Designing a nanobody against a bacterial GIY-YIG domain-containing protein

Target, a bacterial GIY-YIG domain-containing protein: MHYVYLLKSEKDGLLYIGYTNDLKRRFAEHNSGLSKATKPRAPFQLVYYEAYKSRADALFREKNLKRYSRSYQELKKRVKGSI

Starting nanobody (both chains are numbered sequentially): QVQLVESGGGLVQAGGSLRLSCAASGRTFSIPAMGWFRQAPGKEREFVAAITLKRGSTYYADSVKGRFTISRDNAKNTVYLQMNSLKPEDTAVYYCAALVAPYVSLLEEDYYFYWGQGTQVTVSS

Backbone model:
């Protein structure tokens, strides 16, 4: 399965959106400081994820959520209690 | 729309201090973070500092840690960069930038949508 996930930084309260095919490993990497992009912002909570059979569908979803777009705004409304 | 206006640049001797200001204007925006970038002649623009506006969490480039301080005044929609112990290597045009989508890197200019026109800082030896 291919995952698109949202992390929330406990340090700054802002989100991080990522893609992986191994969510458990990738989340642990973010929280142990193994990702340069997120290391200064650790620790993180995993607050939401979506699973796709298709890698291409997951990557398309990640791209759309990362843009300042209707897709992100709609997701934010659906998961208001989690973020 | 958001407009960003920098001020406070100028000429200063090495070891001196300057304080840059960036005033944001526009209507009803949820700007999650603002930052400072700089570009020296012949070099690529580089990250300097960023601050998140709700919690005030700060991030600095290694080259400026301990010398520069970023702060905010949310009532004035203004972000400041206090630059102490200035060196000739700090000479650059300093740009204020605002991040629109906070779910990506705070340290990379590609995620900043709004930019000021820049203010020149020149540090003479």
């Amino acid at each position: 399965m291919h995952y698109v996930y949202l992390l929330k930084s406990e340090k700054d309260g802002l989100l991080y959106i990522g893609y992986t095919n191994d969510l458990k490993r990738r989340f642990a990497e973010h929280n142990s400081g193994l990702s340069k992009a997120t290391k200064p912002r650790a620790p993180f909570q995993l607050v939401y994820y979506e699973a796709y059979k298709s890698r291409a569908d997951a990557l398309f979803r990640e791209k759309n959520l990362k843009r300042y777009s209707r897709s992100y705004q709609e997701l934010k409304k659906r998961v208001k209690g989690s973020i | 729309q958001v407009q960003l206006v920098e001020s406070g640049g100028g000429l200063v001797q090495a070891g001196g201090s300057l304080r840059l200001s960036c005033a944001a204007s526009g209507r009803t925006f949820s700007i999650p973070a603002m930052g400072w970038f700089r570009q020296a002649p012949g070099k690529e623009r580089e990250f300097v500092a960023a601050i998140t506006l709700k919690r005030g969490s700060t991030y600095y480039a290694d080259s400026v840690k301990g010398r520069f301080t970023i702060s905010r005044d949310n009532a004035k929609n203004t972000v400041y960069l206090q630059m102490n112990s200035l060196k000739p290597e700090d000479t650059a045009v300093y740009y204020c930038a605002a991040l629109v989508a906070p779910y990506v890197s705070l340290l990379e200019e590609d995620y900043y949508f709004y930019w000021g026109q820049g203010t020149q800082v020149t540090v003479s030896s």

None of these binders was made or assayed; all structures and binding effects are computed predictions.

1. Problem: What happens when the starting binder has lysine in place of Tyr59 and phenylalanine in place of Tyr103? Solution: Predicted affinity falls, and the start remains the current lead. Tyr59, in CDR2, hydrogen-bonds to target Asp12, while Tyr103, in CDR3, bonds to the target backbone from Leu65 to Arg67. Both hydroxyls disappear, but this design has no reliable pose to show which loss matters.

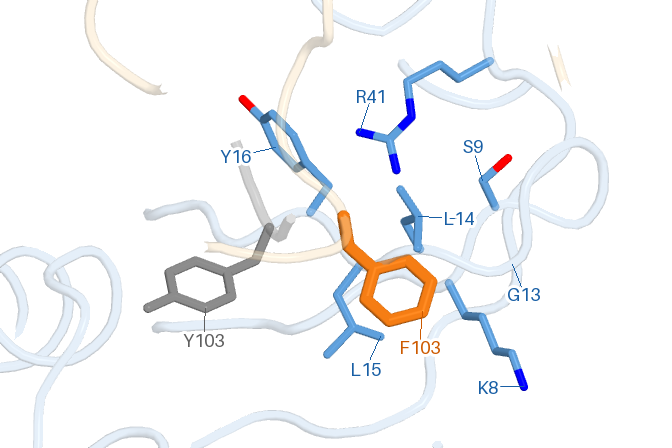
Phenylalanine in place of Tyr103, overlaid on the earlier pose near target Leu14, Leu15 and Tyr16, with the old side chain gray, the new one orange and target residues blue. Dashes in these pictures mark polar contacts in a single prediction; the text counts only contacts that most of the models share.

2. Problem: How does the binder fare with serine in place of Ala101 and isoleucine in place of Tyr103? Solution: It is a better predicted binder and becomes the current lead. Position 103 makes no steady contact with target Tyr16, Leu65 or Lys66 any longer and loses its hydrogen bonds, but keeps target Leu15, Ile17 and Tyr72 and adds Leu6. Binder Pro102 shifts from target Leu14 to Tyr72, while binder Val104 gains contact with target Leu14 and a backbone hydrogen bond with Leu15. A compact, branched side chain may suit this hydrophobic patch, though Ser101, which has no lasting contact, could help indirectly.

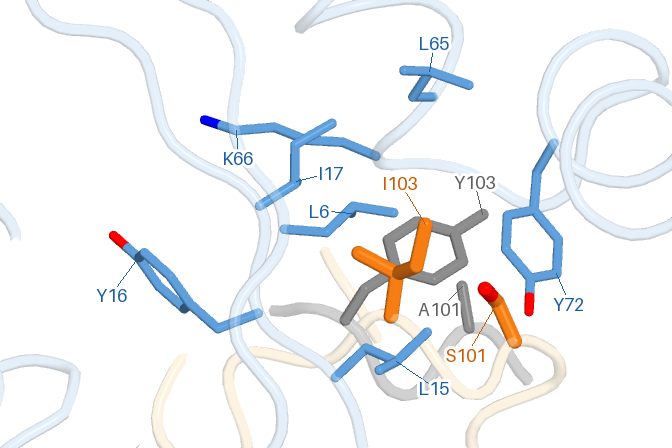
Isoleucine in place of Tyr103 and serine in place of Ala101, with target Leu6, Leu15, Ile17 and Tyr72.

3. Problem: What follows from glutamate in place of Arg55, leucine in place of Val100 and histidine in place of Asp110? Solution: Predicted affinity falls sharply, so the current lead stands. Of these positions, only Arg55 has substantial contacts, bonding to the backbone of target Glu10 and lying against Asp12 and Gly13. Those acidic neighbors might repel glutamate, but the new pose is too uncertain to tell.

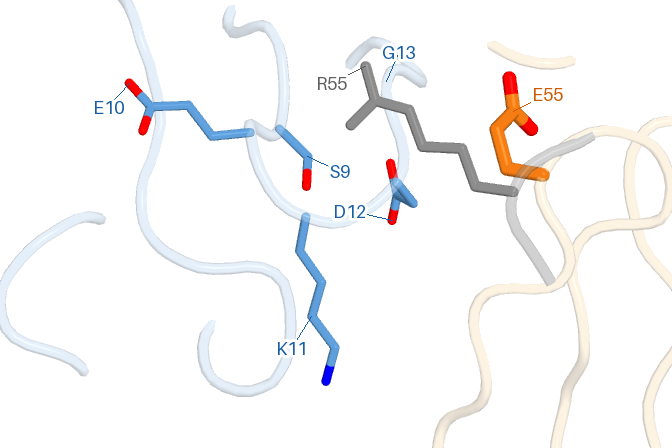
Glutamate in place of Arg55, with target Glu10, Asp12 and Gly13.

4. Problem: What about tryptophan in place of Arg55 and aspartate in place of Tyr59? Solution: The pair is predicted to destabilize the complex greatly and is dropped. No dependable pose emerges. Both original residues touch target Asp12, so removing a positive charge and adding a negative one there is plausibly unfavorable.

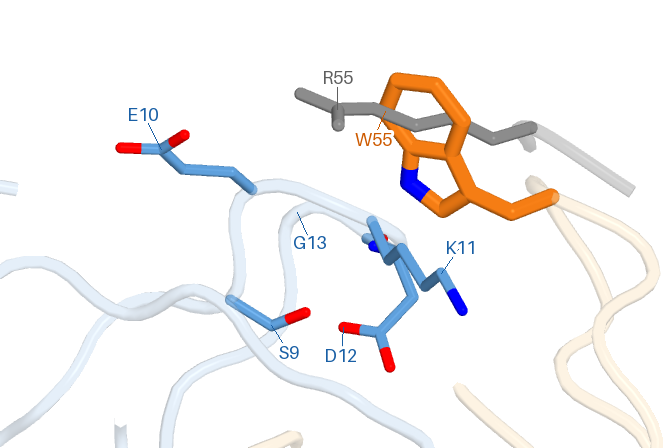
Tryptophan in place of Arg55, near target Glu10, Asp12 and Gly13.

5. Problem: How do glycine in place of Ser57 and asparagine in place of Asp110 affect the design? Solution: It is a poorer predicted binder, and neither mutation is kept. Ser57 bonds to the backbone of target Lys11 and touches Lys11 and Asp12; glycine, lacking a side chain, loses these contacts. Position 110 also loses its faint contact with target Arg67.

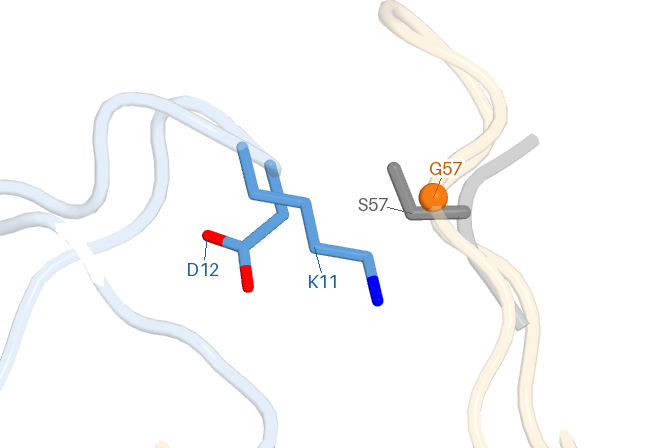
Glycine in place of Ser57, with target Lys11 and Asp12.

6. Problem: What comes of histidine in place of Tyr59, leucine in place of Pro102 and serine in place of Leu106? Solution: Predicted affinity falls far below the current lead's. In the lead, Tyr59 and Leu106 rest against target Arg41, while Pro102 touches target Tyr72 and shares a backbone hydrogen bond with Leu15. Lost packing or a looser CDR3 could be responsible, though the new contacts are unresolved.

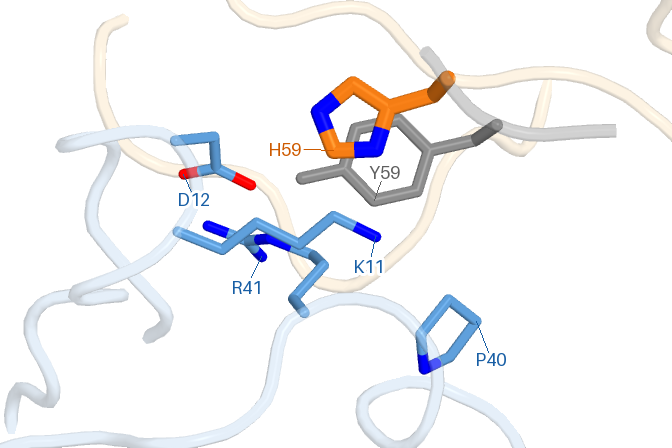
Histidine in place of Tyr59, with target Asp12, Pro40 and Arg41.

7. Problem: What does tryptophan in place of Tyr59 do alone? Solution: It gives a far poorer predicted binder and is discarded. Tyrosine sits among target Lys11, Asp12, Pro40 and Arg41, hydrogen-bonding to Asp12. The variant cannot be placed reliably, but an aromatic ring alone seems insufficient: tyrosine's size, hydroxyl or both probably matter.

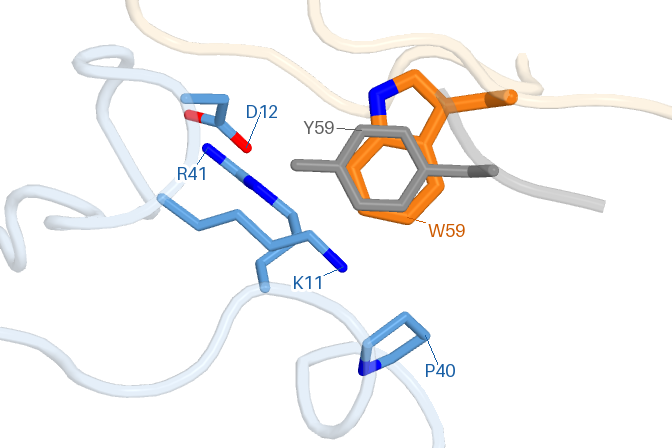
Tryptophan in place of Tyr59, with target Lys11, Asp12, Pro40 and Arg41.

8. Problem: What if isoleucine in place of Thr52 accompanies tryptophan in place of Tyr59? Solution: Predicted affinity falls steeply against the current lead. Thr52 originally touches target Asp12 and Leu14. With no trustworthy pose, and tryptophan already damaging alone, isoleucine's effect is unknown.

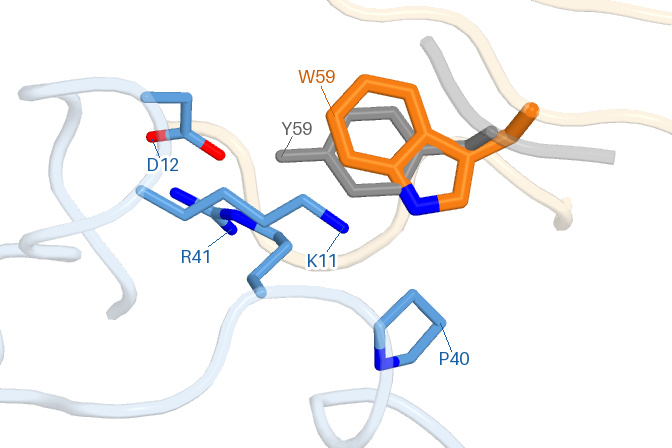
Tryptophan in place of Tyr59, near target Asp12, Pro40 and Arg41.

9. Problem: How does a design with serine in place of Thr58, methionine in place of Tyr59 and aspartate in place of Glu108 compare? Solution: It is a much poorer predicted binder and is set aside. Thr58 and Glu108 only graze target Lys11 and Ala37, respectively. Losing tyrosine's ring and hydroxyl is the likeliest cause, although that mutation is not isolated and the pose is uncertain.

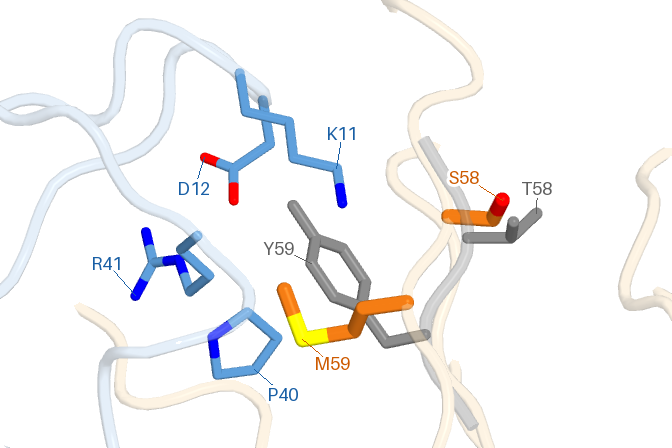
Methionine in place of Tyr59 and serine in place of Thr58, with target Lys11, Asp12, Pro40 and Arg41.

10. Problem: What results from leucine in place of Pro32, arginine in place of Thr52 and arginine in place of Tyr59? Solution: Together they are predicted to destabilize the complex severely, leaving the current lead unchanged. Pro32, in CDR1, and Thr52 both touch target Leu14. Larger residues might crowd it as tyrosine's contacts are disturbed, but no clear pose confirms this.

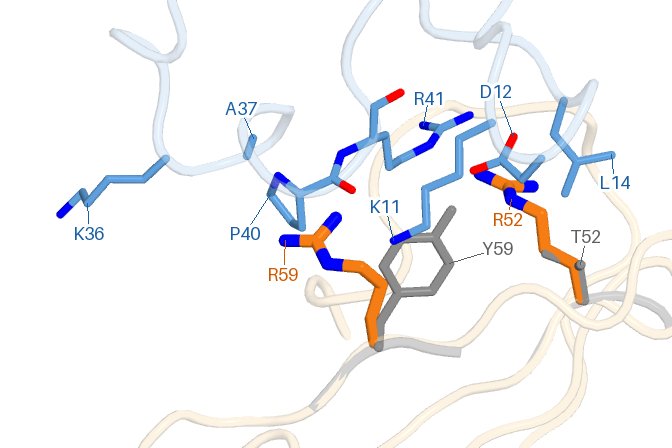
Arginine in place of both Tyr59 and Thr52, overlaid on the earlier pose near target Asp12, Leu14, Pro40 and Arg41.

11. Problem: What is the effect of threonine in place of Val104? Solution: Predicted affinity rises, making this design the current lead. Threonine, similar in shape to valine, preserves the contact with target Leu14 and the backbone hydrogen bonds to Leu15 and Arg41. Binder Leu106 now also reaches target Leu14. The added hydroxyl has no evident partner, so the contacts explain the gain only partly.

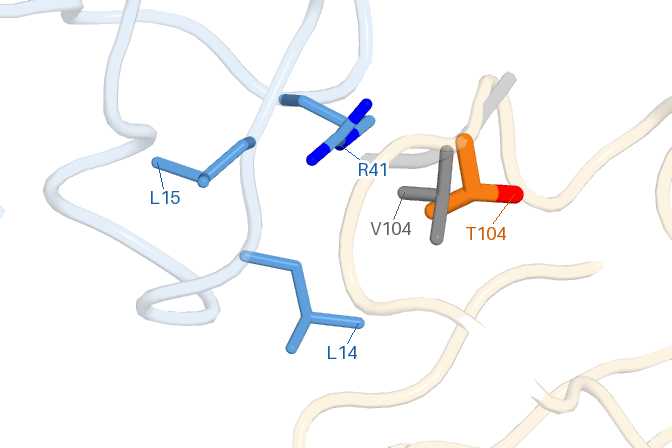
Threonine in place of Val104, with target Leu14, Leu15 and Arg41.

12. Problem: What happens with leucine in place of both Ser57 and Tyr59? Solution: This is a far poorer predicted binder than the current lead. Leu57 touches target Lys11 and Asp12, while Leu59 retains only target Pro40. The hydrogen bonds to target Lys11 and Asp12 vanish, as does binder Leu106's contact with target Leu14. Nonpolar bulk seems a poor substitute for hydroxyls beside this polar loop.

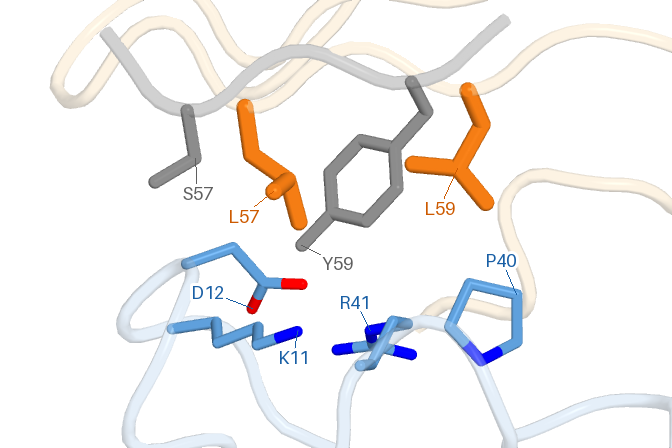
Leucine in place of both Tyr59 and Ser57, with target Lys11, Asp12, Pro40 and Arg41.

13. Problem: How about tryptophan in place of both Ser57 and Ile103? Solution: Predicted affinity falls a long way, and both are rejected. Ser57 bonds to the backbone of target Lys11, and Ile103 nestles among target Leu6, Leu15, Ile17 and Tyr72. Either site may be too tight for an indole ring, though the variant has no convincing pose.

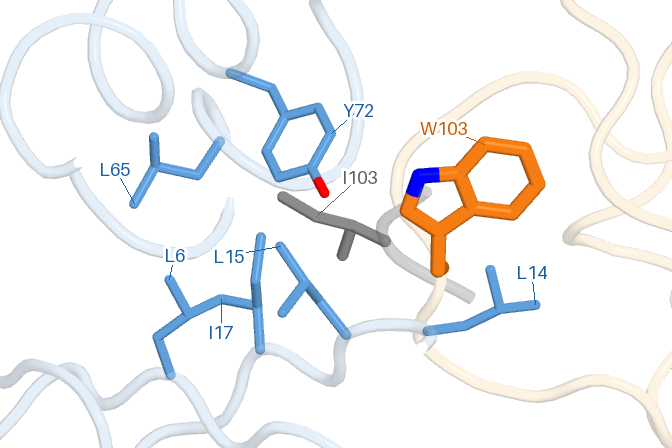
Tryptophan in place of Ile103, with target Leu6, Leu15, Ile17 and Tyr72.

14. Problem: What do threonine in place of Ser57 and glutamate in place of Ser105 do? Solution: They are predicted to stabilize the complex greatly, and this design becomes the current lead. Thr57 keeps the bond to the target Lys11 backbone and adds packing against that residue, perhaps through its methyl group. Ser105 only brushes target Ala37 and Arg41, whereas the longer Glu105 lies against target Tyr16. Either or both may contribute.

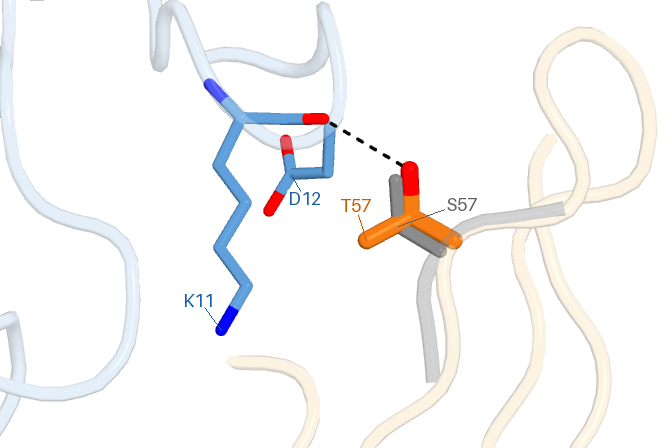
Threonine in place of Ser57, with target Lys11 and Asp12.

15. Problem: What follows from alanine in place of Val100, proline in place of Leu106 and methionine in place of Leu107? Solution: Predicted affinity rises, and all three enter the current lead. Ala100 skims target Ser69, which binder Ser101 now contacts. Pro106 keeps target Arg41 but loses Leu14, and Met107 gives up a slight contact with target Pro40. Binder Thr52 and Tyr59 lose target Asp12 and Lys11, respectively. These contacts do not readily explain the gain; proline may stiffen the loop.

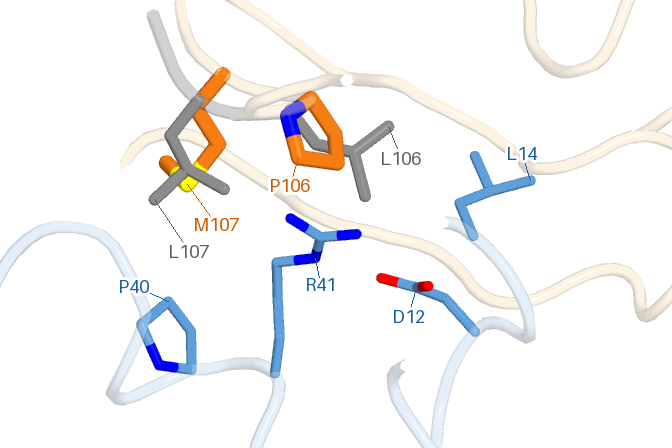
Proline in place of Leu106 and methionine in place of Leu107, with target Leu14, Pro40 and Arg41.

16. Problem: How does the binder fare with aspartate in place of Ala33, asparagine in place of Thr57 and arginine in place of Leu99? Solution: It is a much poorer predicted binder, so the current lead stays. Ala33 and Leu99 lightly touch target Leu14, where charges may be unwelcome, and asparagine might disturb Thr57's bond to target Lys11. Without a reliable pose, both ideas remain tentative.

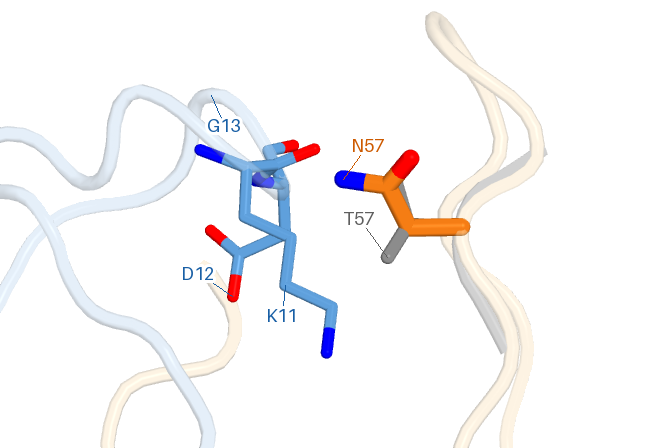
Asparagine in place of Thr57, overlaid on the earlier pose near target Lys11, Asp12 and Gly13.

The best overall is design 15, which also carries the mutations of designs 2, 11 and 14. It is a far better predicted binder than the start, with a confidently modelled interface.

Its sequence: QVQLVESGGGLVQAGGSLRLSCAASGRTFSIPAMGWFRQAPGKEREFVAAITLKRGTTYYADSVKGRFTISRDNAKNTVYLQMNSLKPEDTAVYYCAALASPITEPMEEDYYFYWGQGTQVTVSS

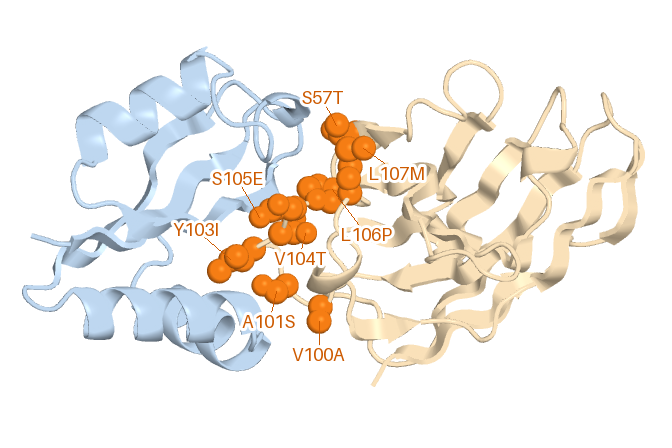
The final complex, with the target pale blue, the binder pale orange and side chains that differ from the start as orange spheres.

Against the target loop from Glu10 to Gly13, the predictions favor hydrogen bond donors in CDR2: Arg55, a small hydroxyl-bearing residue such as Thr57, and Tyr59, which also meets target Pro40 and Arg41. Compact binder residues Pro32 and Thr52 cover target Leu14.

In CDR3, they favor branched, aliphatic Ile103 in the patch formed by target Leu6, Leu15, Ile17, Leu65 and Tyr72, flanked by binder Pro102 and Thr104, whose backbones pair with target Leu15. Binder Ser101, Glu105 and Pro106 contact target Ser69, Tyr16 and Arg41, respectively, though none is examined alone. The predictions argue against replacing Tyr59 and, on the evidence of combined mutations only, against acidic residues near target Asp12, charges beside target Leu14, glycine or bulky residues at binder position 57, and tryptophan at 103.